Target, necrosis inducing-like protein of the NPP1 type from Phytophthora: MLSLPHSTDAENSVVVFWDKANFAGNAVQVRRAFMGQTCYNDNVGKPSSITWKNLPTTGRFEGKSKIAFYSERSCKGIVKAWFTTGKDFPTNLALDGLNDNVKSFMLWQINEEPRVYQD

Starting nanobody, numbered sequentially along the chain: EVQLVESGGGLVKPGGSLRLSCAASGFTVSDYMMAWFRQAPGKEREFVSAIFEDGSTYYVDSVKGRFTISRDNAKNSLYLQMNSLRAEDTAVYYCAAVEEPRGSRYVRRYWGQGTLVTVSS

Structure prediction before any mutation:
Amino acid sequence: MLSLPHSTDAENSVVVFWDKANFAGNAVQVRRAFMGQTCYNDNVGKPSSITWKNLPTTGRFEGKSKIAFYSERSCKGIVKAWFTTGKDFPTNLALDGLNDNVKSFMLWQINEEPRVYQD
Amino acid sequence: EVQLVESGGGLVKPGGSLRLSCAASGFTVSDYMMAWFRQAPGKEREFVSAIFEDGSTYYVDSVKGRFTISRDNAKNSLYLQMNSLRAEDTAVYYCAAVEEPRGSRYVRRYWGQGTLVTVSS
Repeated sequence: MLSLPHSTDAENSVVVFWDKANFAGNAVQVRRAFMGQTCYNDNVGKPSSITWKNLPTTGRFEGKSKIAFYSERSCKGIVKAWFTTGKDFPTNLALDGLNDNVKSFMLWQINEEPRVYQD
Repeated sequence: EVQLVESGGGLVKPGGSLRLSCAASGFTVSDYMMAWFRQAPGKEREFVSAIFEDGSTYYVDSVKGRFTISRDNAKNSLYLQMNSLRAEDTAVYYCAAVEEPRGSRYVRRYWGQGTLVTVSS
């Protein structure tokens, strides 16, 4: 239930991982007081679409922040990022090159993107 | 207890308009992501549109510009205004509420009974 902030609001930030495209099917969630430039290795199954709520919105990407999803643990491998302020959620991760294989994610608040892992 | 009751479906000619309603009880619509789904005969239920707690909206490309999702917090109701209807919009339309309970890794979804929209010349 969403309401005005209160003492438990540190965990109101949530990322929801849907097992079908377009936010369909079953979903799992990760709730945290997400911190920038911190890699999260939560087990999110094999998602095909993702939504989020109440993520930090300000940062160094044109005054905004991004959330990035990675194909390997520890924020390695193929990565793609979306602004946290927009509602341009990843609706079909297969089209984004992640192939239902999200293994980690990170909030980017600094205007230096992490390096994409390459050989 | 959570209940969602859709209404407003019917038969309409191509190019016409309908307004679907969803009356909610047992929860406050502005506290949840609310959505419309539809299911055409012989097909899987597919997402159409959502309105988030903060009032922002999302539409699949096939309905963008033609459909408008909205809510009325005083009536605790969700709406879908459907304009410029096409034969491929024919489906049973379902209202949904998405709950993200604290203390669970799983998301819960509640459904209404559906309302039939038929677009036929």

All structures and binding effects described here are computed, not measured.

## Design 1: Glu100→Pro

In the model, Glu100→Pro in CDR3 renders the binder far less sticky toward the target. Glu100 lies against target Val16 and Lys53, forms a salt bridge with that lysine, and hydrogen bonds through its backbone to target Arg31. With proline, the complex cannot be modelled reliably. The ring may restrict the loop's backbone, and it offers the lysine no polar partner. The starting design remains the reference.

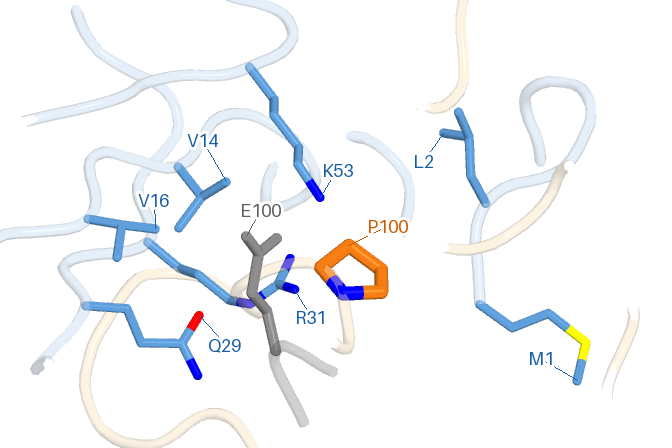
Glu100→Pro laid onto the reference pose, with the old side chain gray, the new one orange, and target residues including Val16, Arg31 and Lys53 blue. Here and below, any dashes link polar atoms that lie close in one sampled model; the description keeps to bonds found in a majority of the models.

## Design 2: Arg102→Glu

The Arg102→Glu mutant is predicted to bind the target less avidly than the reference. This CDR3 arginine hydrogen bonds to target Asn12 and rests against target Arg31 despite their shared charge. An acid might seem a better neighbour, yet the mutant has no dependable pose. Arginine's reach and hydrogen bond donors probably outweigh the repulsion, and target Glu11 nearby may disfavor an acid. Arg102 stays.

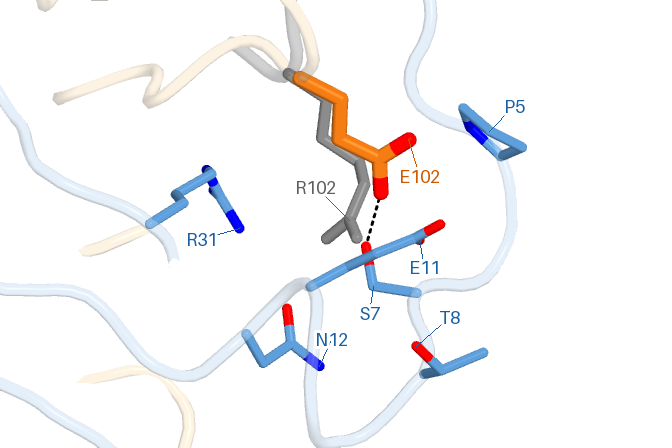
Arg102→Glu beside target Glu11, Asn12 and Arg31.

## Design 3: Ser56→Asn and Tyr58→His

Against the target, Ser56→Asn with Tyr58→His, both in CDR2, makes for a better binder in the prediction. Asn56 keeps serine's contact with target Lys87 and adds a hydrogen bond to its backbone. His58 sits against target Phe23 and Thr91, as tyrosine does, and adds a hydrogen bond to target Asn22. Binder Arg109 also gains a bond to the backbone of target Phe23. The added polar contacts plausibly explain the gain, though this comparison cannot separate the mutations. Both enter the new reference.

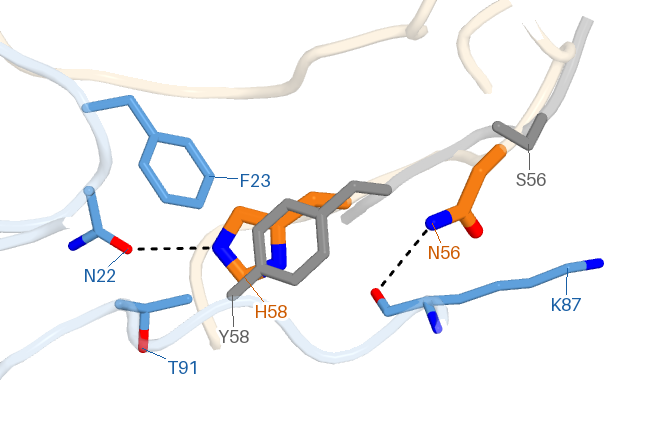
Ser56→Asn and Tyr58→His with target Asn22, Phe23, Lys87 and Thr91.

## Design 4: Gly26→Ala

With Gly26→Ala in place, predicted binding stays about level. Neither residue at this CDR1 position makes a lasting contact with the target, so the added methyl group seems to have nothing to engage. Binder Glu53 picks up a contact with target Lys53, to no evident benefit. The mutation is not carried forward.

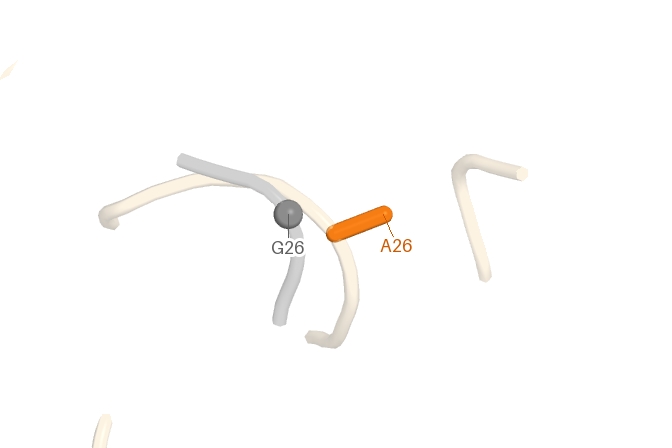
Gly26→Ala, with no target residue near enough to draw.

## Design 5: Asp31→Phe and Arg109→Ile

As modelled, Asp31→Phe in CDR1 with Arg109→Ile in CDR3 leaves the binder about as sticky as before. Phe31 reaches target Pro5, whereas aspartate has no stable partner. Ile109 still leans on target Trp18 but cannot make arginine's hydrogen bond to the backbone of target Phe23. Elsewhere, binder Phe47 meets target Phe23 and the backbone of binder Tyr106 bonds to target Gln29, while binder His58 loses its bond to target Asn22. Gains and losses may cancel, and neither mutation is kept.

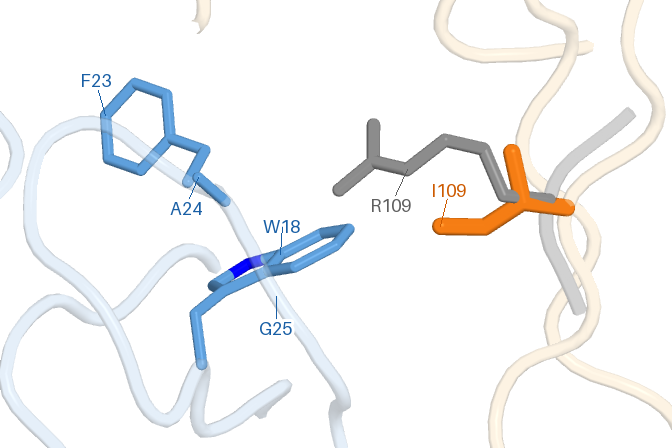
Arg109→Ile near target Trp18, Phe23, Ala24 and Gly25.

## Design 6: Phe27→Ser and Phe52→Tyr

The mutant carrying Phe27→Ser and Phe52→Tyr is expected to bind less avidly than the reference. In CDR2, Phe52 touches target Phe23, Thr51 and Phe89, and tyrosine gives up Phe23. Binder His58 loses its bond to target Asn22, although binder Arg102 gains a salt bridge with target Glu11. The hydroxyl may suit this largely nonpolar patch poorly. Alternatively, position 27, which lacks a steady target contact with either residue, may need its ring to support CDR1. Both mutations are dropped.

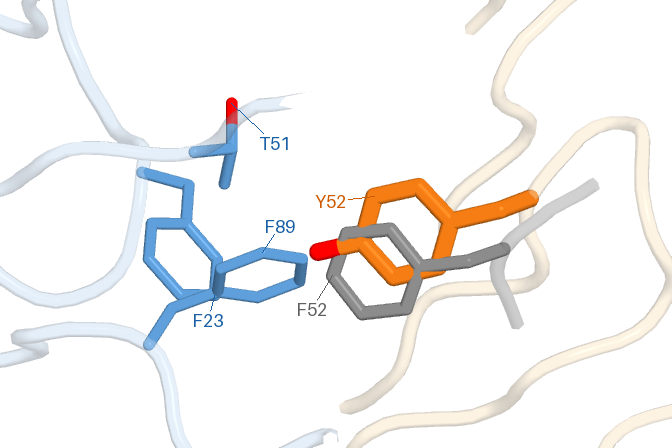
Phe52→Tyr among target Phe23, Thr51 and Phe89.

## Design 7: Asp31→Met and Pro101→His

Asp31→Met together with Pro101→His makes for a worse predicted binder. Position 31 in CDR1 has no lasting target contact before or after, and His101 in CDR3 keeps proline's backbone hydrogen bond to target Gln29. The losses lie elsewhere in the loop: binder Glu100 and Val107 both leave target Val16, and Val107 loses its backbone pairing with target Ala27. Proline may hold CDR3 in shape, though its effect is not isolated. The reference stands.

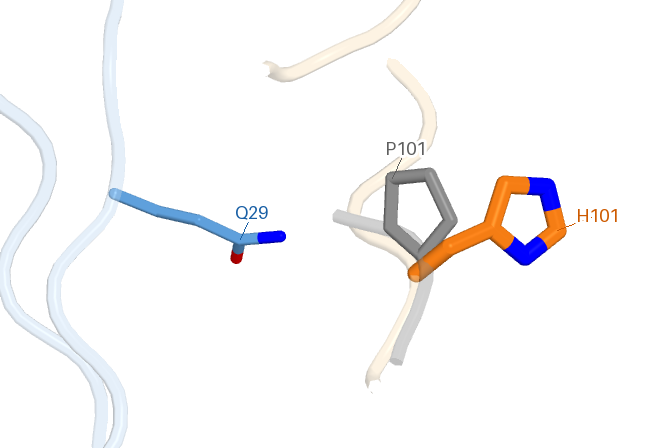
Pro101→His next to target Gln29.

## Design 8: Glu100→Asp

With Glu100→Asp, computed binding holds roughly steady. The shorter acid retains the salt bridge with target Lys53 and the backbone hydrogen bond to target Arg31, but no longer reaches target Val16. New contacts from binder Arg102 to target Glu11 and from binder Val107 to target Trp18 may compensate. Glutamate's full length appears unnecessary, but without a gain the reference is unchanged.

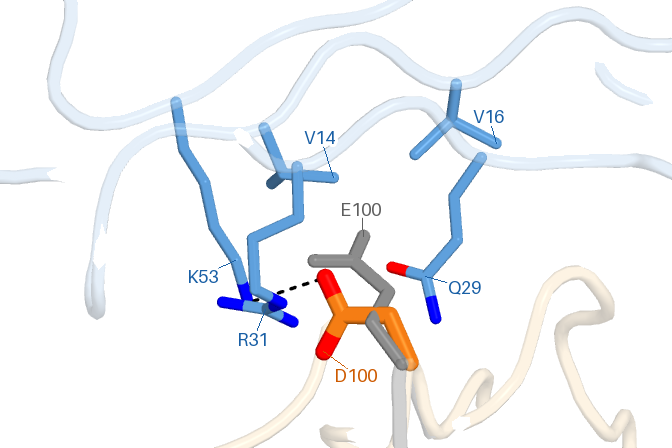
Glu100→Asp with target Val14, Val16, Gln29, Arg31 and Lys53.

## Design 9: Asn56→Glu

In the prediction, Asn56→Glu renders the binder less sticky toward the target. Glutamate still lies along target Lys87, but trades the hydrogen bond to its backbone for a salt bridge. Binder Val107 loses touch with target Val16, while binder Arg102 and Arg109 gain contacts with target Glu11 and Ala24, respectively. Surface salt bridges often barely repay the cost of displacing water, so a neutral donor to the backbone may serve this target loop better. Asn56 is retained.

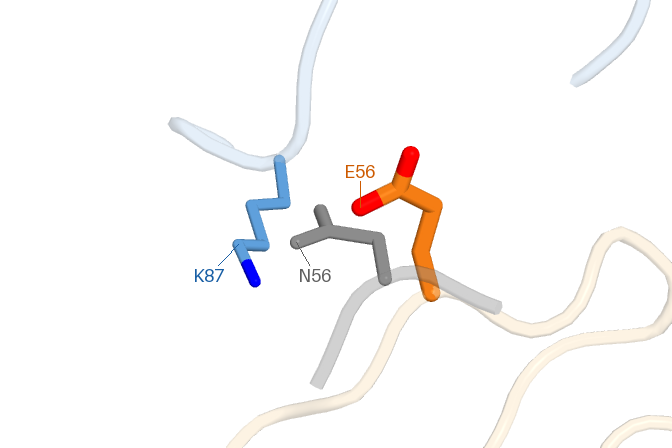
Asn56→Glu alongside target Lys87.

## Design 10: His58→Ser and Arg102→Asp

The His58→Ser, Arg102→Asp double mutant is predicted to bind far less avidly than the reference. Before mutation, His58 engages target Asn22, Phe23 and Thr91, and Arg102 engages target Asn12 and Arg31. Afterward, no trustworthy pose emerges. Serine is probably too small to replace the ring, and aspartate repeats the charge reversal of design 2, so CDR2 and CDR3 may be weakened at once. Neither mutation goes forward.

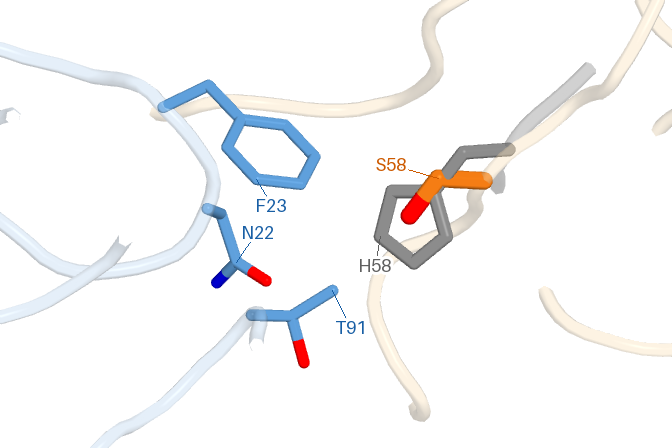
His58→Ser with target Asn22, Phe23 and Thr91.

## Design 11: Glu100→Thr

Against the target, Glu100→Thr makes for a better modelled binder. Threonine gives up the salt bridge with target Lys53 and the contact with target Val16. Instead it fits against target Val14 and Lys53 and hydrogen bonds to target Arg31 and Lys53, keeping its backbone bond to Arg31. Binder Phe47, Glu53 and Tyr106 add contacts with target Phe23, Lys53 and Gln29, respectively.

Taken with proline and aspartate, this suggests that the site needs a polar group but not a charge. Threonine's compact branch suits a surface that mixes valines with basic residues. This design becomes the reference.

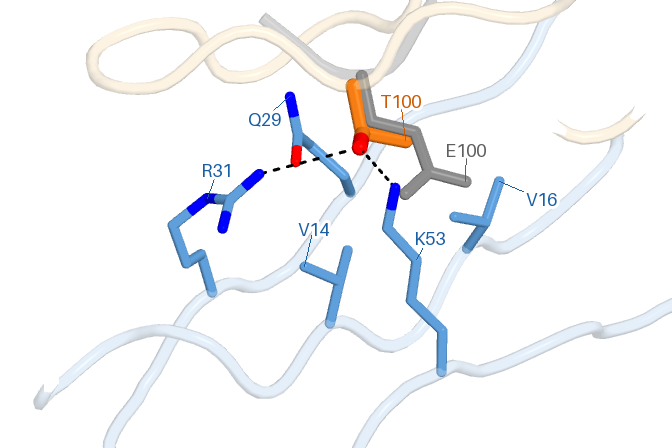
Glu100→Thr amid target Val14, Val16, Gln29, Arg31 and Lys53.

## Design 12: Phe52→Trp and Arg105→His

With Phe52→Trp and Arg105→His in place, predicted binding falls sharply. The binder's new tryptophan keeps target Thr51 and Phe89 and reaches target Trp52 and Lys53, but the pose shifts, and both it and binder Met33 lose target Phe23. In CDR3, His105 holds on to target Val28 and Gln29 but lacks arginine's hydrogen bond to the backbone of target Asn43. The bulky indole may displace the binder, with the missing bond adding to the cost. Both mutations are set aside.

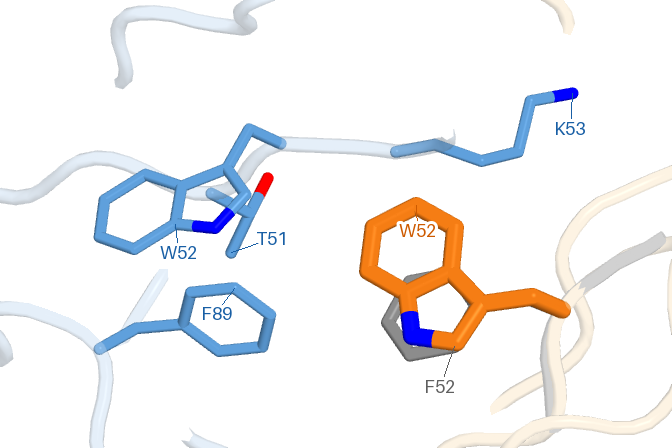
Phe52→Trp, with the old binder laid onto the new pose, near target Thr51, Trp52, Lys53 and Phe89.

## Design 13: Val107→Arg

By computation, Val107→Arg renders the binder far less sticky toward the target. This CDR3 valine nestles among Val16, Ala27 and Gln29 on the target's strands. The arginine mutant cannot be placed with any certainty. A long, charged side chain probably finds neither room nor a countercharge in a spot suited to a small hydrophobic one. Val107 stays.

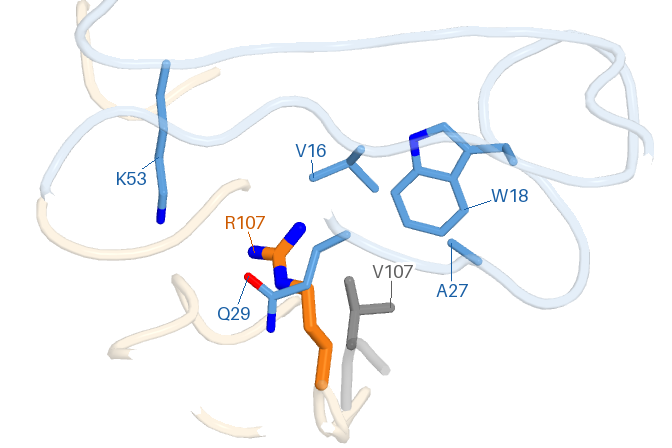
Val107→Arg laid onto the reference pose, with target Val16, Trp18, Ala27, Gln29 and Lys53.

## Design 14: Arg105→Leu

The Arg105→Leu mutant is expected to bind less avidly than the reference. Leucine preserves the contact with target Val28 and the backbone pairing with target Gln29, but its hydrocarbon side chain cannot bond to the backbone of target Asn43. Histidine loses the same bond in design 12, which supports the inference that arginine's long reach and polar tip matter here. The reference keeps Arg105.

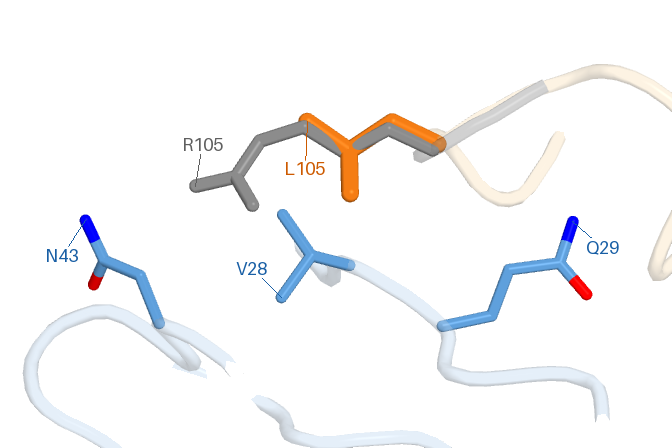
Arg105→Leu beside target Val28, Gln29 and Asn43.

## Design 15: Tyr106→Leu

Tyr106→Leu in CDR3 makes for a worse binder in the model. The backbone hydrogen bond to target Gln29 survives, but leucine does not cover target Val28 as tyrosine does. Binder Arg102 also loses a bond to the backbone of target Glu11, and new contacts from binder His58 to target Asp88 and Phe89 do not make up the difference. The broad ring seems the better fit against the valine, and Tyr106 remains.

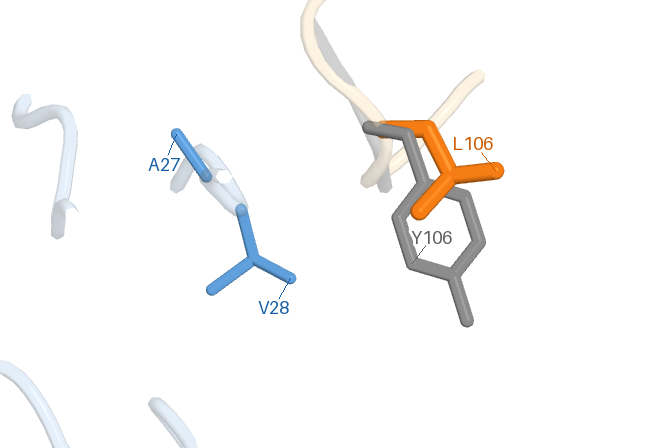
Tyr106→Leu near target Ala27 and Val28.

## Design 16: Arg109→Gln

With Arg109→Gln in place, modelled binding stays about level. Arginine rests on target Trp18 and bonds to the backbone of target Phe23, whereas glutamine bonds to the backbone of target Gly25. One bond to this loop may substitute for another. Together with isoleucine in design 5, the result suggests a tolerant position. The mutation is not adopted.

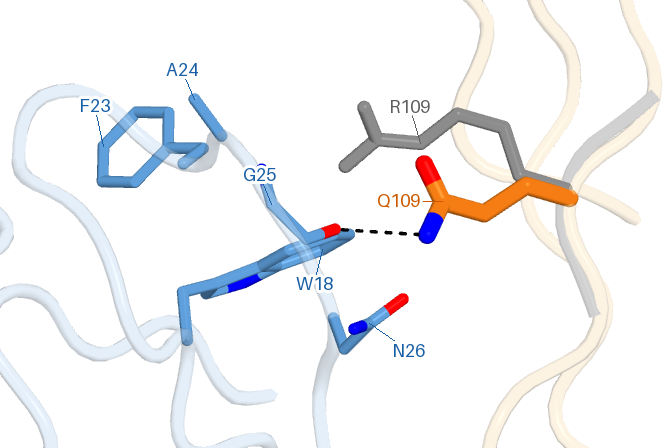
Arg109→Gln with target Trp18, Phe23, Ala24, Gly25 and Asn26.

## Design 17: His58→Tyr

As predicted by the model, His58→Tyr leaves the binder about as sticky as the reference. Restoring the starting residue keeps the contacts with target Phe23 and Thr91 and exchanges the hydrogen bond to target Asn22 for contacts with target Asp88 and Phe89, including bonds to their backbone. Either polar ring appears adequate. This hints that Asn56 supplies the gain in design 3, although the background now includes Thr100. His58 is kept.

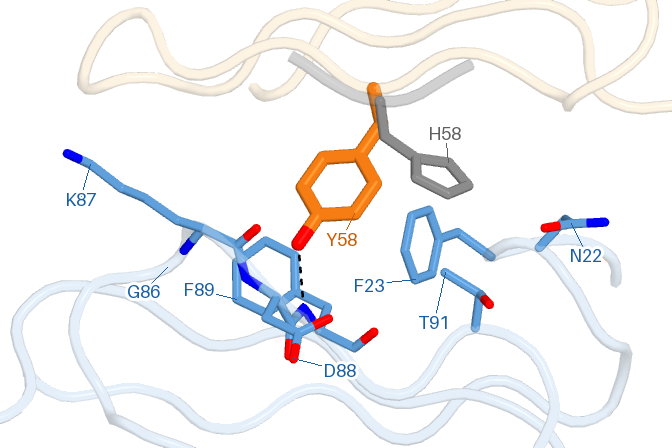
His58→Tyr among target Asn22, Phe23, Asp88, Phe89 and Thr91.

## Design 18: Phe52→Trp and Arg109→Pro

The mutant with Phe52→Trp and Arg109→Pro is computed to bind far less avidly than the reference. Phe52 ordinarily meets target Phe23, Thr51 and Phe89, and Arg109 meets target Trp18 and Phe23, but the mutant's pose is too uncertain to show what replaces these contacts. Both designs with tryptophan at binder position 52 fare very poorly, which casts suspicion on its bulk. Neither tests it alone, however, and proline could itself distort CDR3. The reference is unchanged.

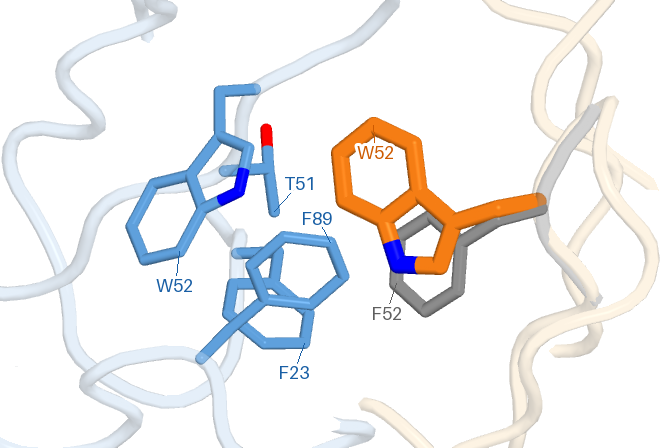
Phe52→Trp laid onto the reference pose, with target Phe23, Thr51, Trp52 and Phe89.

## Design 19: Phe52→Met

Against the target, Phe52→Met makes for a better predicted binder. Methionine keeps the contact with target Phe89 and releases target Phe23 and Thr51. Its CDR2 neighbours adjust: Asn56 now touches target Gly86, while His58 leaves target Phe23, lies against target Lys87 and bonds to the backbone of Gly86. Methionine's own contacts do not explain the gain, but a slimmer, flexible side chain may let CDR2 settle against this target loop. The mutation is carried forward.

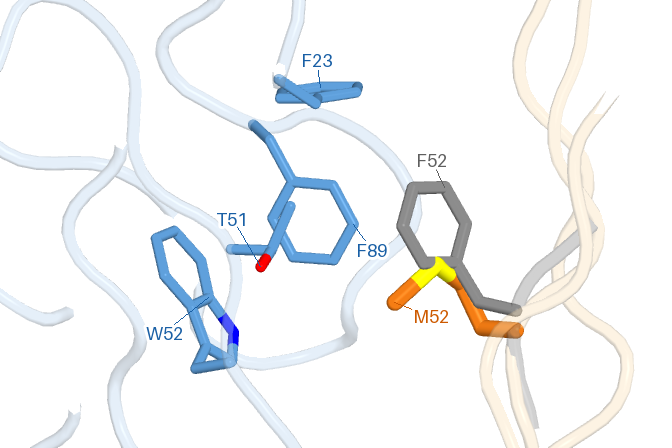
Phe52→Met beside target Phe23, Thr51, Trp52 and Phe89.

## Final design

Design 19 ranks best overall. It carries Phe52→Met, Ser56→Asn, Tyr58→His and Glu100→Thr, has a confidently modelled interface, and is predicted to bind far better than the start.

Final sequence: EVQLVESGGGLVKPGGSLRLSCAASGFTVSDYMMAWFRQAPGKEREFVSAIMEDGNTHYVDSVKGRFTISRDNAKNSLYLQMNSLRAEDTAVYYCAAVETPRGSRYVRRYWGQGTLVTVSS

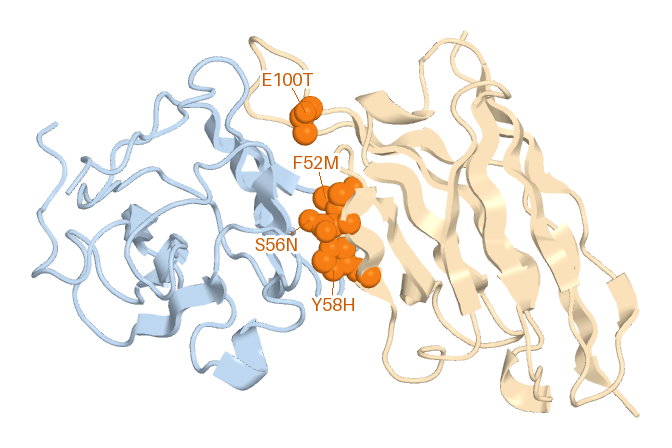
The whole final complex, with the target pale blue, the binder pale orange and the side chains that differ from the start as orange spheres.

## What the target wants

The predictions favor a CDR3 whose backbone hydrogen bonds to target Ala27, Gln29 and Arg31. On the binder, they prefer a compact, polar threonine at 100 facing target Lys53, arginine at 102 beside target Glu11 and Asn12, and arginine at 105 reaching target Asn43. Tyrosine at 106 covers target Val28, and a small hydrophobic valine at 107 fits against target Val16 and Ala27. Binder Pro101 may help preserve this arrangement.

In CDR2, they favor a flexible nonpolar residue at 52 against target Phe89, a neutral amide at 56 for the backbone of the target loop around Gly86, and histidine or tyrosine at 58. Binder positions 26 and 109 tolerate some change.

The predictions argue against proline at binder position 100, acids at 56 or 102, leucine at 105 or 106, and arginine at 107. Tyrosine or tryptophan at 52, serine at 58, histidine at 101 and proline at 109 also look unfavorable, though each appears only alongside another mutation.